Editing an antibody Fv against an XRE family transcriptional regulator

Our target is an XRE family transcriptional regulator from Paenibacillaceae: MSLGSRIKELRLKRNFTQQDMADRLTMGRSNFGHIENDRVTPTSEDLQTLADILKTSTDYLLGRTDDPEQINSRNGIEDTPEIRAIQRAARNMSSNDQKKMLNMIKAAFEEAFSEDD

The starting binder is an antibody Fv, given as VH and then VL: VH: EVQLQESGPSLVKPSQTLSLTCSVTGDSITDDLWSWIRKFPGNKLEYMGYIFNSRSRSYHPSLKSRISITRDTSKNQHYLQLSSVTTEDTATYYCANGGFVYWGEGTLVTVSA VL: DIVLTQSPATLSVTPGDSVSLSCRASQSVDEFLHWYQQKSHESPRLLIKYASQLESGIPSRFSGSGSGTDFTLSINSVETEDFGMYFCQQNLGDTTTFGGGTKLEIK

Folding the sequences together gives this model.
């Protein structure tokens, strides 16, 4: 799918009109329409703003992934020093060692995990 | 003025495929997302999925193995197919646009032997 | 899936009363929360979009507030035509979901 088609699909999924998007981008509605119809390529700055408004990534809009990025929530894991340290350690582990680490974490912090983890 | 109308059988037997048509007037179906929603006895609403175009569709995960949403732009219609129905699929079925501003009247489908 | 929990399940009031209906999301939906009315034998009708924006043609006695996880639909001075079901709906998550509904009924 094209850049314009991905923007249009997400806009419609989020219940935004073309005017809603144009207002948020500080541009004319017809100019926004040209972006959706692949007649005008958005600037990199406008592309970042589009991704923010539509709650997606620039990679998704550019077609570098088919997975719309996260539905962000402040209830997710924050980027803390402790989390970064765990991530670095995990990168240096085999798949078996990662499973062992997960089992140890589940045993210590059972309330943080669901039955499907 | 956009108008939507569901059509199809009101009675379907278990294990069969439920097939419904949504006819759209007053706008082209290429200009929006087109969704199916059902209301169970007891007033519970379930979003089933949408079609944007031939390459982009989205389905509720619990229905993914047995749902198909398609469209015919020349007839300005979109379609729901739900295979392997059971009595738990008895509901009023609605079509709507992506913003849920325009809804069809709804059609009751009963799944019964 | 993002679960929307509406309360109360039933609200009995006299015309002229002012009421508030609650919708709580299992995770943040930012402003992507919408309210619908459904009367007997009718299709749902959009009342409020983006938590607080009144849809064109909807009476000003309806208003919405909230963001994130906690949302409220308010009806100032309920009229007889307002009785029916009210649903919240979110469209930020991967799958659109609806709340279980609140029935507004005459006391």

The site combines helical residues, among them Lys8, Glu9, Leu12, Lys13, Arg14 and Arg24, with loop residues such as Met1, Asn15, Phe16, Lys55 and Glu69. It is rich in positive charge, with some acidic and greasy spots. Binder residues carry a VH or VL label and are numbered sequentially along each chain. All structures and outcomes here are computed: they come from a prediction model's view of the interface, and no experiment has confirmed them. Each candidate is compared with the current lead, which at first is the starting design.

1. The first candidate carries two edits: threonine in place of VH Phe52, and alanine in place of VL Leu92. Phe52 lies against target Met1, Ser5, Lys8 and Glu9; Leu92 packs on Lys55 and its backbone hydrogen-bonds to Arg14. Computed binding goes down sharply, and the lead stays. The model gives no reliable placement, so new contacts can't be read. Both edits remove greasy bulk, which may matter, but their effects can't be separated.

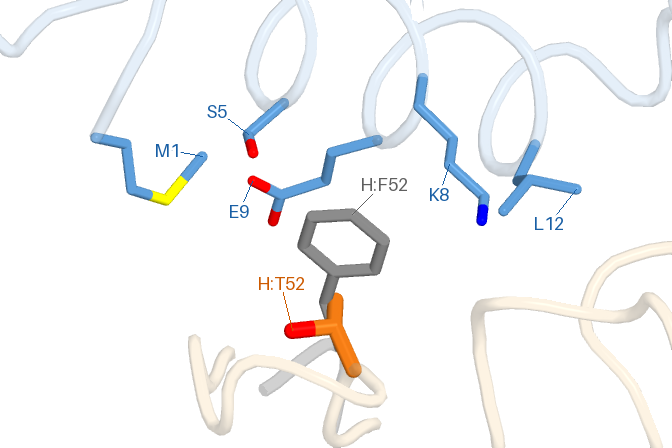
VH threonine in place of Phe52, laid onto the earlier design's pose, near target Met1, Ser5, Lys8, Glu9 and Leu12; old side chain gray, new one orange, target residues blue. Each close-up shows one of several predicted models, with close polar atoms joined by dashes; the discussion ignores those that don't recur across predictions.

2. Here there is a single edit, serine in place of VH Phe52, the same aromatic residue resting on Met1, Ser5, Lys8 and Glu9. The candidate is inferior by the score, and the lead is unchanged. Serine makes no lasting contact with the target. It is probably too small to replace the surface that the phenylalanine ring covers.

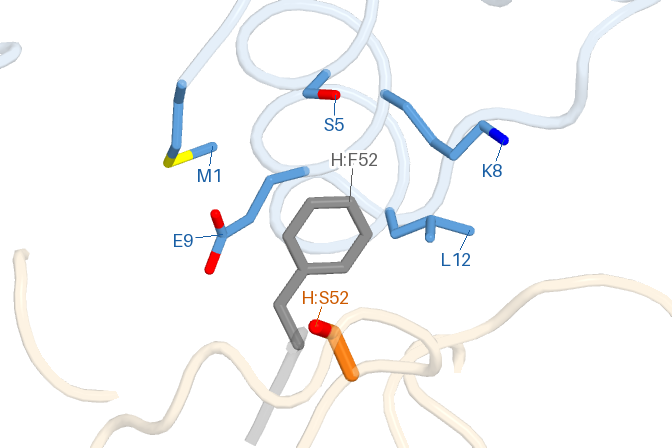
VH serine in place of Phe52, with target Met1, Ser5, Lys8, Glu9 and Leu12.

3. Three edits arrive together: isoleucine in place of VH Leu33, aspartate in place of VH Ser56, and isoleucine in place of VL Phe32. Leu33 packs on Leu12 and Lys13; Ser56 touches Met1 and hydrogen-bonds to Glu9; Phe32 covers Arg14, Phe16 and Lys55. By the score this is far inferior, so the lead holds. The predicted pose is too uncertain to read. One possible contributor is charge, since aspartate at 56 would put an acid near Glu9, but the trio can't be untangled.

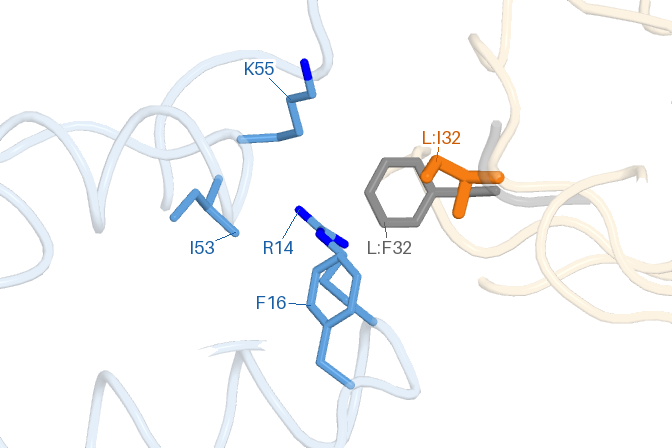
VL isoleucine in place of Phe32, laid onto the earlier design's pose, with target Arg14, Phe16, Ile53 and Lys55.

4. This candidate has tryptophan in place of VH Leu33, which sits on Leu12 and Lys13, and phenylalanine in place of VL Tyr50, whose side chain hydrogen-bonds to the backbone of Arg14, Asn15 and Phe16 while packing on the last two. Computed binding goes down, and the lead stays. Trp33 still packs on Leu12 and Lys13, and Phe50 on Arg14, Asn15 and Phe16. VL Lys49 gains a salt bridge with Asp20, while VL Asp94 loses its backbone hydrogen bond to Lys13. Phenylalanine has no hydroxyl to keep Tyr50's hydrogen bonds, a likely cost, though the tryptophan may share the blame.

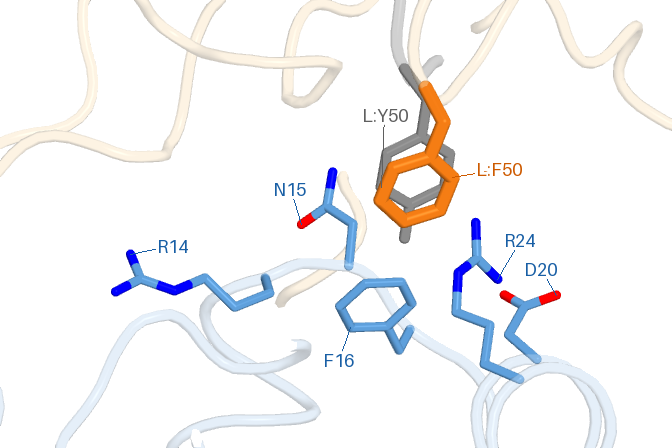
VL phenylalanine in place of Tyr50, with target Arg14, Asn15, Phe16, Asp20 and Arg24.

5. Next comes leucine in place of VH Gly99, in CDR-H3, where glycine only grazes Asn15. The candidate is inferior by the score and is set aside. Yet Leu99 packs on Leu12, Asn15 and Phe16, and its backbone hydrogen-bonds to Asn15. The VL Asp94 backbone bond to Lys13 disappears. The added contacts don't explain the drop; perhaps there is little room here for a side chain.

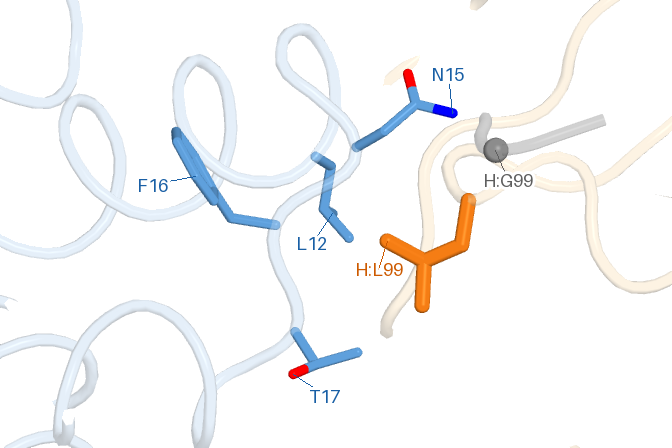
VH leucine in place of Gly99, with target Leu12, Asn15, Phe16 and Thr17.

6. The edit is asparagine in place of VH Asp32, a CDR-H1 residue with only a marginal touch on Leu12. Computed binding holds about level, and the lead is kept. Asn32 has the same faint contact. Removing the negative charge seems to matter little, probably because the residue sits at the margin of the interface.

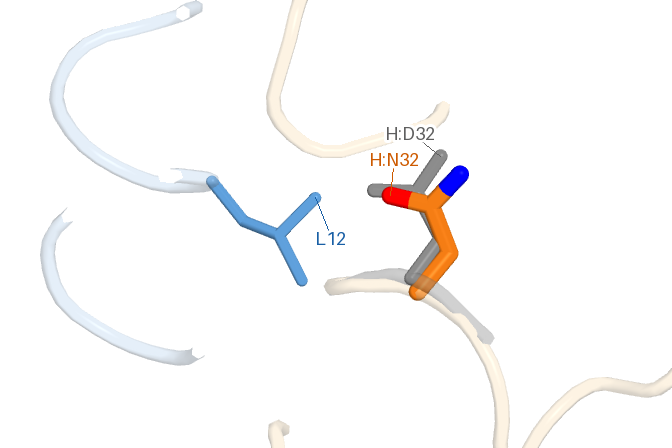
VH asparagine in place of Asp32, with target Leu12.

7. Now isoleucine goes in place of VL Asp94, in CDR-L3, whose backbone hydrogen-bonds to Lys13. This one is superior by the score and becomes the current lead. Ile94 keeps that backbone bond and adds packing on Glu69, while the backbone of neighboring VL Gly93 also bonds to Lys13. A likely reason is charge: aspartate would sit uneasily near acidic Glu69, and isoleucine does not.

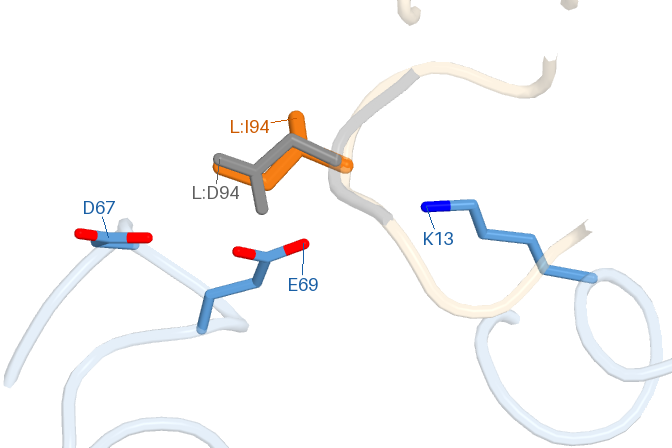
VL isoleucine in place of Asp94, the old binder laid onto the new pose, with target Lys13, Asp67 and Glu69.

8. Built on the Ile94 lead, this candidate pairs isoleucine in place of VH Tyr50 with threonine in place of VH Gly99. Tyr50 packs on Glu9 and hydrogen-bonds to it; Gly99 lies lightly beside Leu12 and Asn15. Computed binding goes down by a large margin, and the lead stands. No trustworthy pose shows what the new residues do. Isoleucine can't make the tyrosine's hydrogen bond to Glu9, which may contribute, but the threonine is not excluded.

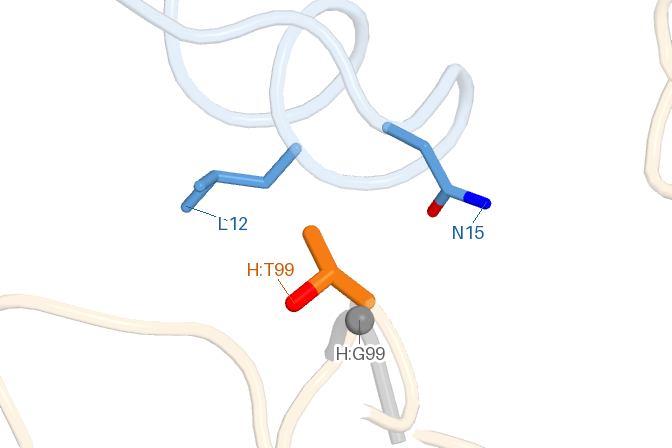
VH threonine in place of Gly99, with target Leu12 and Asn15.

9. Aspartate takes the place of VL Thr96, a CDR-L3 residue without a lasting target contact. The score barely moves, so the lead remains. Asp96 does form a salt bridge with Lys13, as opposite charges would suggest, and Ile94 now packs on Pro68. Gly93 loses its backbone bond to Lys13, and that loss may offset the gain.

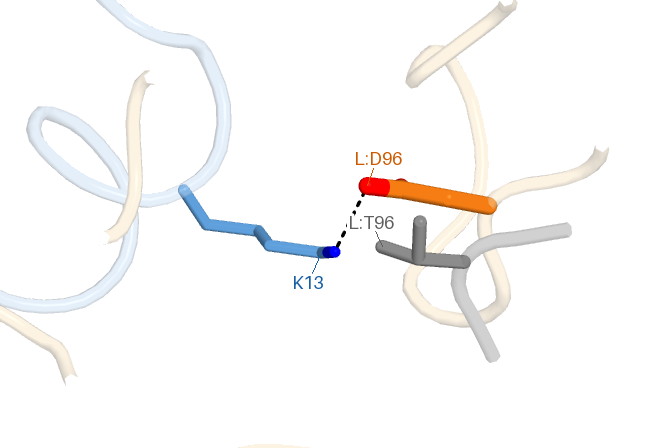
VL aspartate in place of Thr96, with target Lys13.

10. Three edits again: glutamate in place of VH Leu33, which packs on Leu12 and Lys13; tyrosine in place of VL Gln27, which has no steady contact; and tryptophan in place of VL Phe32, which packs on Arg14, Phe16 and Lys55. The result is far inferior by the score, and the lead survives. The pose is too doubtful to supply contacts. A charged glutamate is a poor match for greasy Leu12, one possible factor among three edits.

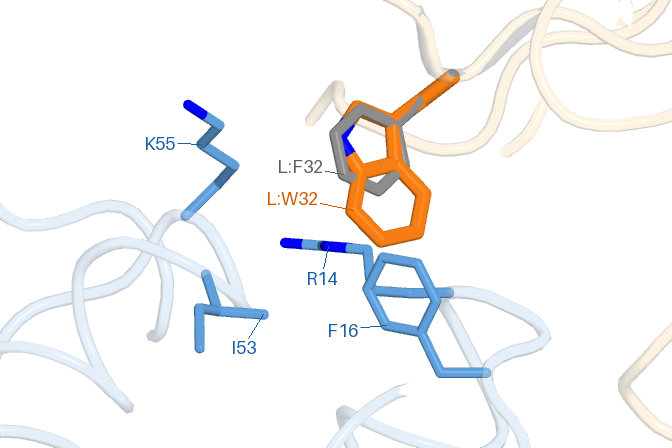
VL tryptophan in place of Phe32, laid onto the earlier design's pose, with target Arg14, Phe16, Ile53 and Lys55.

11. All three edits here are in VL: aspartate in place of Glu31, tyrosine in place of Leu92, and aspartate in place of Thr96. In the current lead, Glu31 and Thr96 have no steady contact, while Leu92 packs on Lys55 and bonds to Arg14 through its backbone. Computed binding goes up, and this candidate takes over as lead. Asp31 forms a salt bridge with Arg24 and Asp96 one with Lys13; Tyr92 keeps both of Leu92's contacts. Opposite charges plausibly help, but Asp96 alone changed little, so the gain rests on Asp31, Tyr92 or the combination.

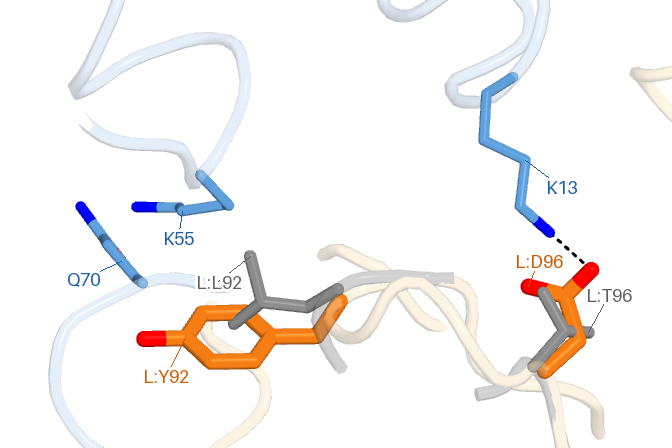
VL tyrosine in place of Leu92 and aspartate in place of Thr96, the old binder laid onto the new pose, with target Lys13, Lys55 and Gln70.

12. Histidine replaces VL Phe32, the aromatic residue packed on Arg14, Phe16 and Lys55. Computed binding is essentially flat, and the lead is retained. His32 makes only slight contact with Arg14 and Lys55. Such thinned packing might be expected to cost something, and the contacts don't explain why it doesn't.

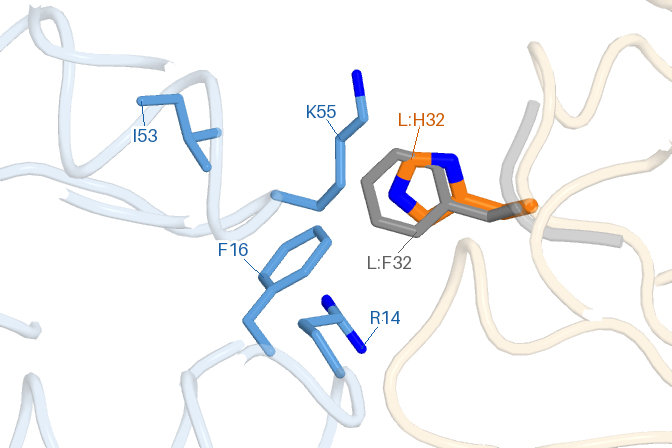
VL histidine in place of Phe32, with target Arg14, Phe16, Ile53 and Lys55.

13. Lysine now stands in place of VH Gly99, which lightly meets Leu12 and Asn15. By the score the candidate is greatly inferior, and the lead stays. Lys99 packs on Asn15, VH Phe52 gains Leu12, and the VL Asn91 side chain bonds to Lys13's backbone, while VH Leu33 lets go of Glu9. Those gains don't account for the fall; as with leucine, the added bulk may be poorly tolerated.

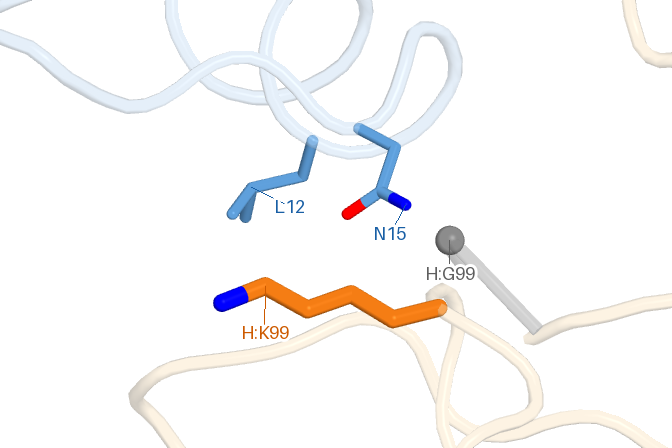
VH lysine in place of Gly99, with target Leu12 and Asn15.

14. This pair is glycine in place of VH Tyr50, which hydrogen-bonds to Glu9 and packs on Glu9 and Lys13, and asparagine in place of VL Tyr92, which packs on Lys55 and bonds to Arg14 through its backbone. Computed binding goes down heavily, leaving the lead in place. The pose can't be trusted for contacts. Both edits remove an aromatic ring, a likely loss of packing, but neither can be blamed alone.

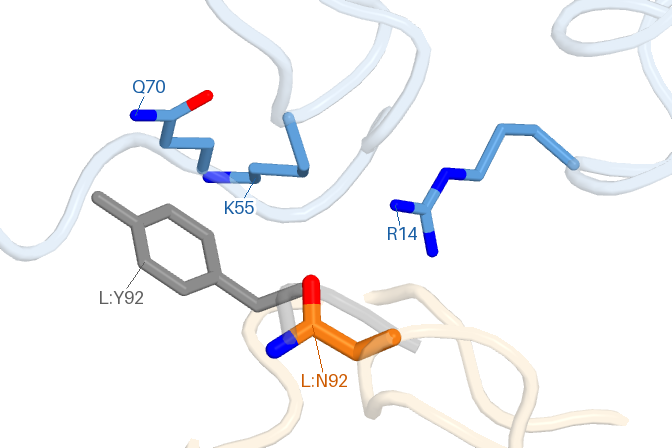
VL asparagine in place of Tyr92, with target Arg14, Lys55 and Gln70.

15. Two neighboring CDR-L1 edits come next: glutamate in place of VL Asp30, which has a salt bridge with Lys55, and tyrosine in place of VL Phe32, which packs on Arg14, Phe16 and Lys55. The candidate is superior by the score and becomes the lead. Glu30 keeps the salt bridge. Tyr32 keeps the packing, and its side chain adds a hydrogen bond to the backbone of Ile53. That extra polar contact is a plausible source of the gain, though the edits were not tested apart.

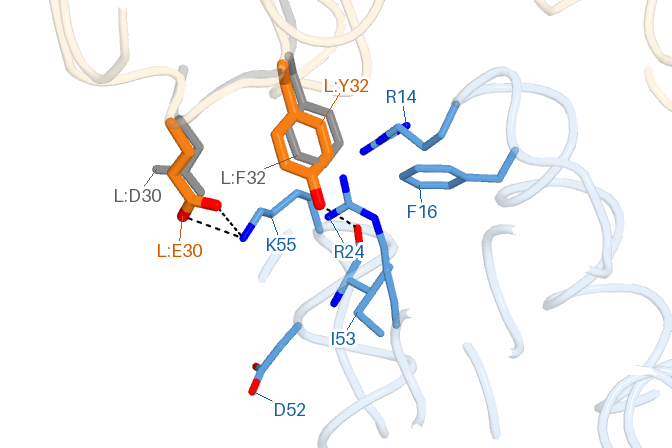
VL tyrosine in place of Phe32 and glutamate in place of Asp30, with target Arg14, Phe16, Arg24, Asp52, Ile53 and Lys55.

That last candidate is the overall best, far superior to the starting design by the score. Its six retained edits are all in VL: Glu30, Asp31, Tyr32, Tyr92, Ile94 and Asp96. Its sequence, VH then VL: VH: EVQLQESGPSLVKPSQTLSLTCSVTGDSITDDLWSWIRKFPGNKLEYMGYIFNSRSRSYHPSLKSRISITRDTSKNQHYLQLSSVTTEDTATYYCANGGFVYWGEGTLVTVSA VL: DIVLTQSPATLSVTPGDSVSLSCRASQSVEDYLHWYQQKSHESPRLLIKYASQLESGIPSRFSGSGSGTDFTLSINSVETEDFGMYFCQQNYGITDTFGGGTKLEIK

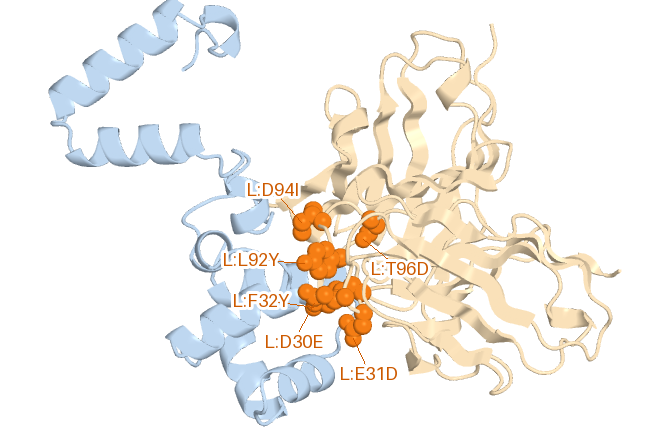
The whole final complex, target pale blue and binder pale orange, with the side chains that differ from the start as orange spheres.

So what does this target want? On the VH side, the predictions favor an aromatic at 52 over Met1 and Glu9, since serine alone does worse. They also favor keeping Tyr50 for Glu9 and Leu33 for Leu12 and Lys13, though every replacement there came with other edits. Position 99 is best left as glycine: leucine and lysine each lose alone, despite new contacts.

On the VL side, acids at 30 and 31 suit Lys55 and Arg24, and an acid at 96 can reach Lys13 but adds little by itself. Tyr50 offers both ring and hydroxyl to the Arg14 to Phe16 stretch. Position 32 accepts histidine and appears to do well with tyrosine; position 92 appears to favor tyrosine beside Lys55. At 94, greasy isoleucine is preferred to aspartate near Glu69. Above all, the predictions advise against trimming the large contact residues, filling the space at VH Gly99, or counting contacts as proof of a better binder.